Designing a minibinder against a Bacteroidales SpoU methyltransferase

An arginine sitting right after two aspartates stands out at this site, placing opposite charges side by side on one loop. The target is a SpoU tRNA/rRNA methyltransferase from Bacteroidales, and the binder has 65 residues. All structures here are computed, and every effect on binding comes from a calculated score, not an experiment.

Target sequence: MPIEKTSILEMNRLTTEEYHSAPKVPLTILLDNVRSMHNVGSIFRTADAFRLEELLLVGITGCPPHPLIHKTAIGAEEAVPWRHLDSAIEFLEQCRAAGRTILALEQTHQSIPLGNQPALDDRGAVLIVGNEVHGISDEVIQYADYCLEIPQYGTKHSLNVSVATGIAIYDLCTPYLEMQHSLT

Starting binder: GIAEAIRLLKLLYKMYQKNMDRAVHLLKNGRIDEEGYLAAVKYVIDTFIRLARKIIEKAEAEARQ

The predicted pose of the binder on its target:
Amino acid sequence: MPIEKTSILEMNRLTTEEYHSAPKVPLTILLDNVRSMHNVGSIFRTADAFRLEELLLVGITGCPPHPLIHKTAIGAEEAVPWRHLDSAIEFLEQCRAAGRTILALEQTHQSIPLGNQPALDDRGAVLIVGNEVHGISDEVIQYADYCLEIPQYGTKHSLNVSVATGIAIYDLCTPYLEMQHSLT
Amino acid sequence: GIAEAIRLLKLLYKMYQKNMDRAVHLLKNGRIDEEGYLAAVKYVIDTFIRLARKIIEKAEAEARQ
């Protein structure tokens, strides 16, 4: 049997309007001073793919509409809810009060390998991702319940932030989505 | 069917274990007190029971087909 690619017409995808009304995965991605519009747009596209509930664009992080965000998001920025915040701190205090897990994608002395974090459940989680050069800001990282690292076995110490975020989103969301889809 | 139910129950058990570990982690690191720990454990147990029942009910409904 030859390998047959699935046509675009066979793929069932939500419209933007359907996304807005669909149950969302209770994972928020907090972009802590992400510099590159290209990275912001790529994260929007990944968030759309997994039907995430929200992106928080903090500080200097660029916001839609923007041509350079659209270049990588390809319209996902119209489907995924987002808002801008000058500071993450009040939001993170609210997450703590609500019992939401706060995860930071950052190598630290306390970090654990991706895959070993708590399982995503209906209480939700926040995944914090940081500046391409400086990482997550010192004040913000202190709110993390877990710091997650993606172990590196090659010549480099880090991945592009949008790539690392995509790997983390996949790992966090897949068990939740499998359970959700199987029970509906 | 039964094979899918077995797979989903194994997945749910792994999720349960990770989230029981979270409750301990938060307590040991001072993020919650003993009352918060007990509340977190109750939530994890309640979630497990609710989802396990749904998995079993779906399998029972399919067996009646």
């Amino acid at each position: 049997m030859p390998i047959e690619k699935t046509s675009i017409l066979e793929m069932n995808r939500l419209t933007t309007e359907e996304y807005h009304s669909a149950p969302k995965v209770p994972l928020t991605i907090l972009l802590d001073n992400v510099r590159s519009m290209h990275n912001v747009g790529s994260i929007f596209r990944t968030a759309d793919a997994f039907r995430l509930e929200e992106l928080l664009l903090v500080g200097i992080t660029g916001c839609p509409p923007h041509p350079l965000i659209h270049k990588t998001a390809i319209g996902a920025e119209e489907a995924v809810p987002w808002r801008h915040l000058d500071s993450a701190i009040e939001f993170l205090e609210q997450c703590r009060a609500a019992g939401r897990t706060i995860l930071a994608l950052e190598q630290t002395h306390q970090s654990i390998p991706l895959g070993n974090q708590p399982a995503l459940d209906d209480r939700g989680a926040v995944l914090i991702v940081g500046n391409e050069v400086h990482g997550i800001s010192d004040e913000v990282i202190q709110y993390a319940d877990y710091c997650l690292e993606i172990p590196q076995y090659g010549t480099k110490h880090s991945l592009n932030v949008s790539v690392a975020t995509g790997i983390a989103i996949y790992d966090l969301c897949t068990p939740y989505l499998e359970m959700q889809h199987s029970l509906t | 069917g039964i094979a899918e139910a077995i797979r989903l129950l194994k997945l749910l058990y792994k999720m349960y274990q990770k989230n029981m570990d979270r409750a301990v982690h938060l307590l040991k690191n001072g993020r919650i007190d003993e009352e918060g720990y007990l509340a977190a454990v109750k939530y994890v147990i309640d979630t497990f029971i609710r989802l396990a029942r749904k998995i079993i009910e779906k399998a029972e409904a399919e067996a009646r087909q």

That arginine is the target's Arg123, following Asp121 and Asp122. The binder lays two helices across this loop, reaching the target's Asp145 on one side and the helix carrying Pro175, Met179 and Leu183 on the other. Each mutant is compared with the parent, meaning the best design so far.

The first mutant changes Leu11 to Met and Lys58 to Gly. Leu11, in the binder's first helix, packs against the target's Pro175 and Met179, while Lys58, in the second, hydrogen bonds to the backbone of Ser182. Predicted affinity falls sharply, and no reliable pose emerges. Glycine removes that bond and tends to loosen helices, and methionine may fit less snugly, but the effects cannot be separated.

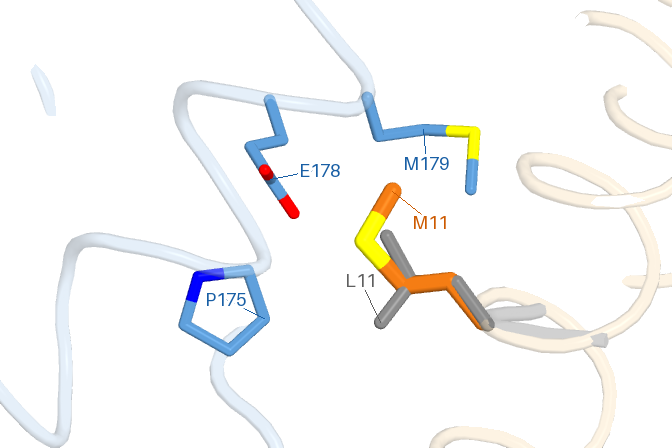
Leu11 to Met, laid onto the parent's pose near Pro175, Glu178 and Met179, with the old side chain gray, the new one orange and target residues blue. Only one of the repeated predictions is pictured each time, with dashes for its possible hydrogen bonds; only those that persist from model to model count as bonds in the text.

Next come Asn19 to Ser and Tyr43 to Arg. Asn19, in the first helix, hydrogen bonds to the target's Asp121 and Ala119 backbone. Tyr43, in the second, lies against Arg123 and bonds to its backbone. This mutant is far less likely to bind, by the model, which cannot place it with confidence. Serine may be too short, or the new arginine may repel Arg123.

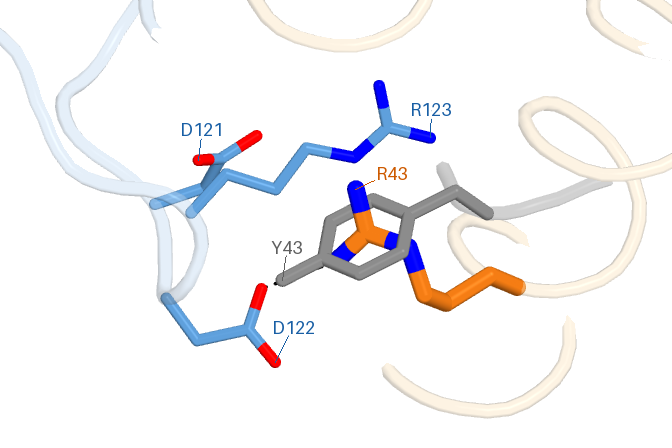
Tyr43 to Arg beside the target's Asp121, Asp122 and Arg123.

With the starting design still the parent, Val44 changes to Asn and Thr47 to Lys, both in the second helix. Val44 only grazes the target's Arg123, and Thr47 makes no lasting contact. Predicted binding is improved, and this becomes the parent. Asn44 hydrogen bonds to Arg123, and Lys47 forms a salt bridge with Asp122. Elsewhere, the binder's Met15 gains contact with Pro175, while its Glu4 loses a bond to Ser182 and its Lys18 leaves Ala119. Polar partners probably suit this charged loop, though neither change can be credited alone.

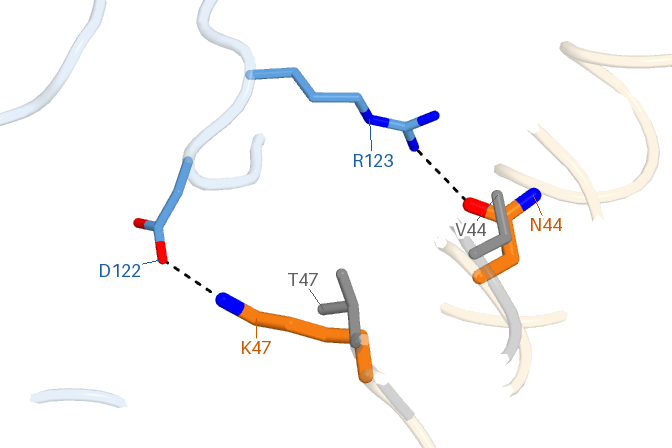
Val44 to Asn and Thr47 to Lys, with the target's Asp122 and Arg123.

Leu26, in the first helix, rests against the target's Asp145 and is changed to Tyr. The mutant is inferior by the score. Tyrosine adds hydrogen bonds to Thr101 and Asp145, but the binder's Arg22 trades its bond to the Gly99 backbone for a salt bridge with Asp121, and Asn19 loses its bond to that aspartate. The larger ring seems to disturb its neighbors, so Leu26 stays.

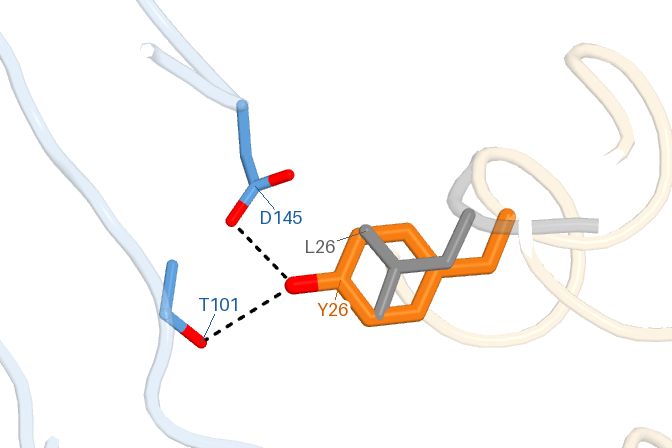
Leu26 to Tyr near the target's Thr101 and Asp145.

Another mutant pairs Leu12 to Gly with Ala40 to Tyr. Leu12, in the first helix, packs against the target's Met179, and Ala40, in the second, just brushes Arg123. The pair is expected to hurt badly and yields no dependable pose. Lost hydrophobic packing, a weakened helix or crowding by tyrosine could each be responsible.

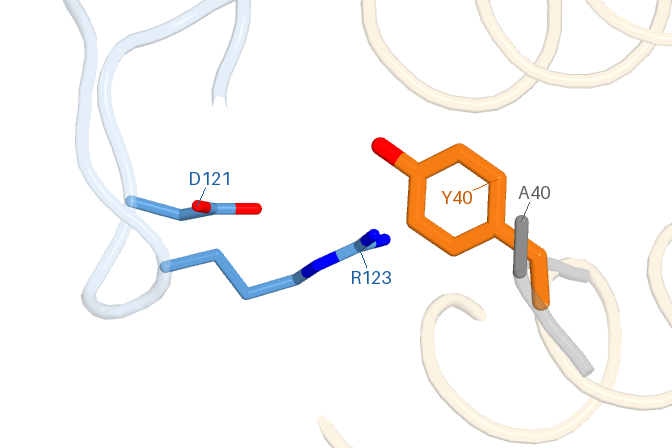
Ala40 to Tyr near the target's Asp121 and Arg123.

Ala40, with its light touch on Arg123, is now changed to Asp alone. Predicted affinity rises, and this mutant takes over as parent. Asp40 forms a salt bridge with Arg123, with no other contacts shifting. A short acidic side chain apparently has the reach and charge to complement the arginine.

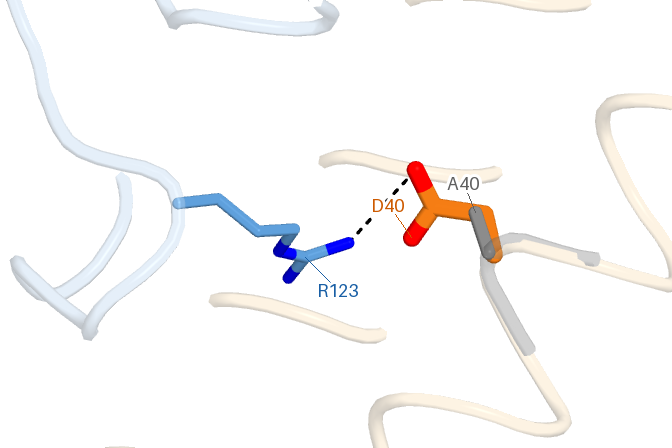
Ala40 to Asp beside the target's Arg123.

One helical turn along, Asn44, which hydrogen bonds to Arg123, is changed to Asp. Predicted binding is essentially unchanged, and the parent keeps Asn44. The aspartate makes a salt bridge with Arg123 but also sits near the target's Asp121, so attraction and repulsion may cancel.

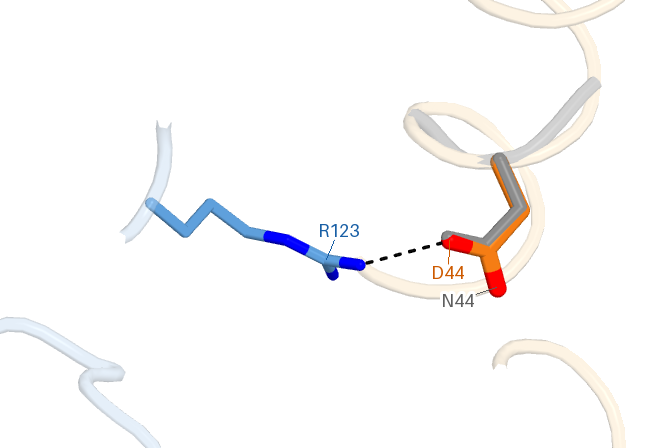
Asn44 to Asp beside the target's Arg123.

Back in the first helix, Asp21 changes to Asn at a position that scarcely meets the target's Tyr146. The two designs score about level, and the parent stands. Asparagine is just as marginal a contact, suggesting that this charge matters little to the interface.

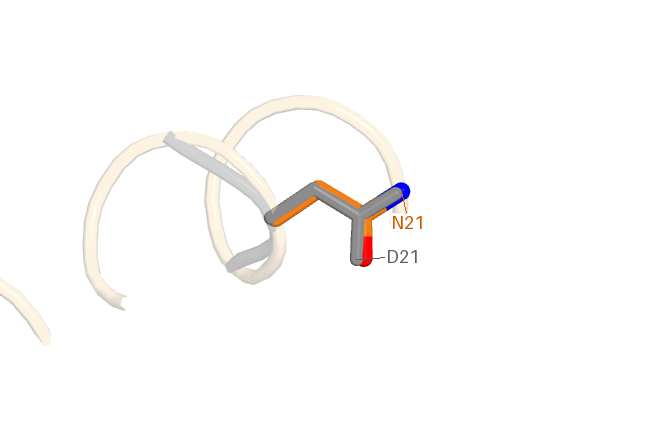
Asp21 to Asn, with no target residue close enough to be drawn.

Then Asn19 changes to Val, replacing the amide that bonds to the target's Asp121 and Ala119 backbone. Predicted binding is greatly reduced, with no trustworthy pose. Valine's side chain cannot hydrogen bond, and its branching is awkward in a helix. Together with the earlier serine mutant, this suggests that both length and polarity matter here, although only valine is tested alone.

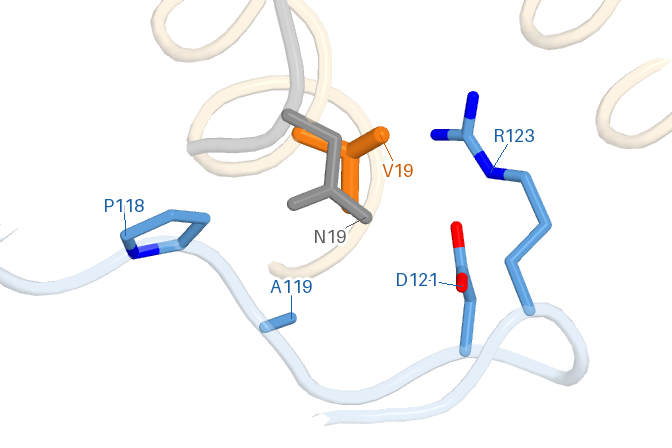
Asn19 to Val among the target's Pro118, Ala119, Asp121 and Arg123.

Arg31, in the binder's connecting loop, changes to His. The arginine forms a salt bridge with the target's Asp145, bonds to the backbone of Tyr143 and Ala144, and lies against Arg96 despite their like charges. This mutant is less likely to bind, by the model. Histidine hydrogen bonds to Asp145, but the salt bridge and backbone bonds disappear, and the binder's Leu11 slips off Pro175. The shorter, mostly neutral ring probably cannot span the same partners.

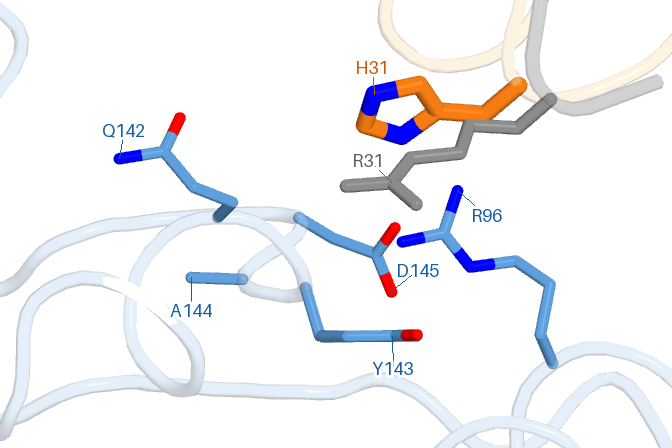
Arg31 to His near the target's Arg96, Tyr143, Ala144 and Asp145.

The following mutant combines Leu26 to Ile with Arg31 to Lys, replacing residues that both touch the target's Asp145. It is far inferior by the score. Ile26 has no stable contact, and Lys31 keeps the salt bridge and the nearness to Arg96 but loses the backbone bonds. Charge alone may not replace arginine's broad hydrogen-bonding group, although the lost leucine packing could matter as much.

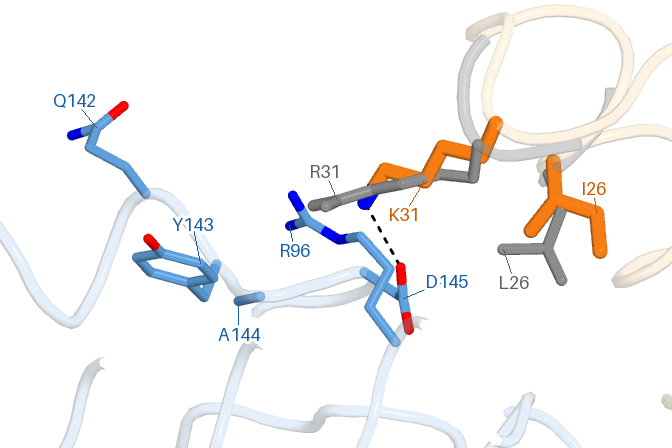
Arg31 to Lys and Leu26 to Ile, with the target's Arg96, Tyr143, Ala144 and Asp145.

Lys58, which bonds to the target's Ser182 backbone, changes to Arg. Predicted affinity holds about steady, so lysine remains. Arginine also bonds to the backbone of Leu183 and Thr184 and packs against Leu183. The contacts do not explain why this brings no gain.

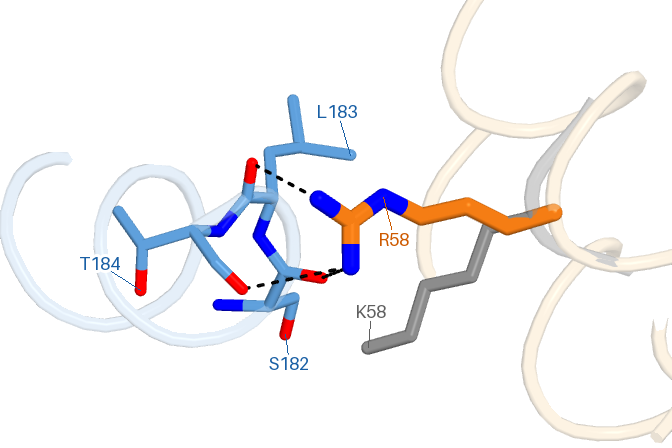
Lys58 to Arg near the target's Ser182, Leu183 and Thr184.

Tyr43, whose ring lies against the target's Arg123, changes to Asn. Predicted binding is reduced. Asparagine hardly reaches Arg123, the binder's Lys47 gains a salt bridge with Asp121 while nearing Arg123, and Asn19 loses its bond to Asp121. An aromatic face probably supports the arginine in a way that a small amide cannot.

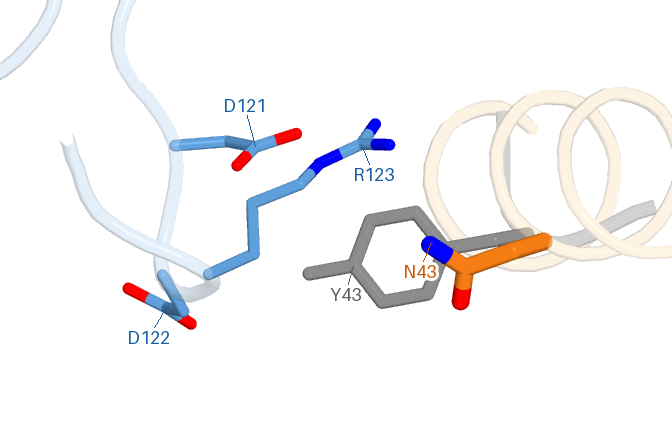
Tyr43 to Asn beside the target's Asp121, Asp122 and Arg123.

In the first helix, Arg22 changes to Leu. The arginine hydrogen bonds to the target's Thr101 and Gly99 backbone and packs on Pro118, close to Arg123. Predicted affinity falls steeply. Leucine packs against Pro118 and Tyr146 but makes no hydrogen bonds, which suggests those bonds are worth much more than relief from the neighboring positive charge.

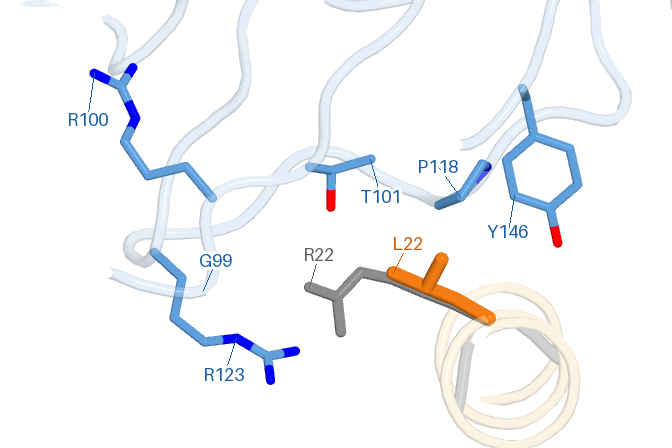
Arg22 to Leu among the target's Gly99, Thr101, Pro118, Arg123 and Tyr146.

Leu11 to Ile comes with Lys58 to Glu, altering the residues that touch the target's Pro175 and Met179 and bond to its Ser182 backbone, respectively. The pair is expected to hurt and is not kept. Ile11 retains both packing partners, whereas Glu58 only skims Ser182 and Leu183. Glutamate cannot donate a hydrogen bond to a backbone carbonyl, making it the likelier cause, though isoleucine's shape may contribute.

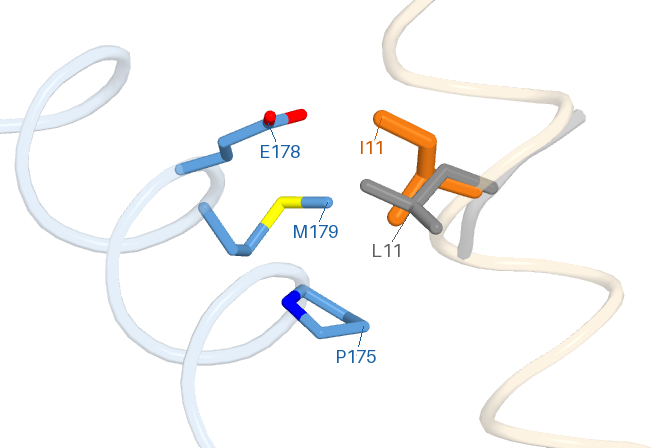
Leu11 to Ile near the target's Pro175, Glu178 and Met179.

The best design therefore carries Ala40 to Asp, Val44 to Asn and Thr47 to Lys. It is far superior to the start by the score, and its predicted interface is confident.

Final binder: GIAEAIRLLKLLYKMYQKNMDRAVHLLKNGRIDEEGYLADVKYNIDKFIRLARKIIEKAEAEARQ

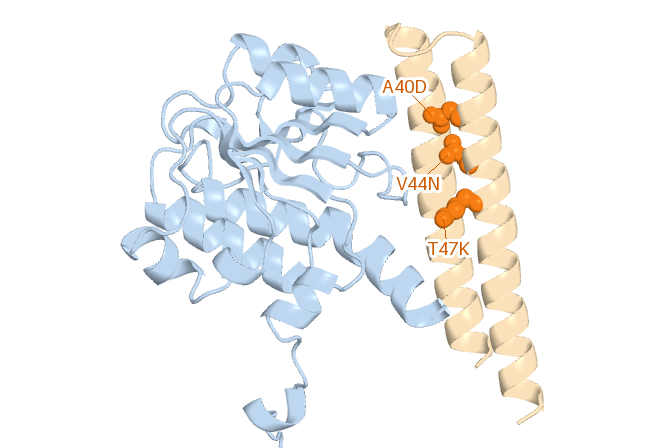
The final complex, with the target pale blue, the binder pale orange and side chains that differ from the start as orange spheres.

The predictions favor a binder that meets the target's charged loop residue by residue. Around Arg123, that means an acid at binder position 40, an aromatic ring at 43 and Asn or Asp at 44, with Lys47 facing Asp122. They also favor Asn19 toward Ala119 and Asp121, Arg22 toward Gly99 and Thr101, and Leu26 and Arg31 around Asp145. Against the target's Pro175, Met179 and Leu183, the favored design keeps hydrophobic Leu11, Leu12, Met15 and Ile55, with Lys or Arg at 58, though the evidence for the leucines comes only from paired changes.

By these predictions, the things to avoid are hydrophobic replacements at 19 and 22, shorter side chains at 31 and 43, extra bulk at 26, and probably glycine in the contacting helices. Added hydrogen bonds are not expected to help when they displace those already there.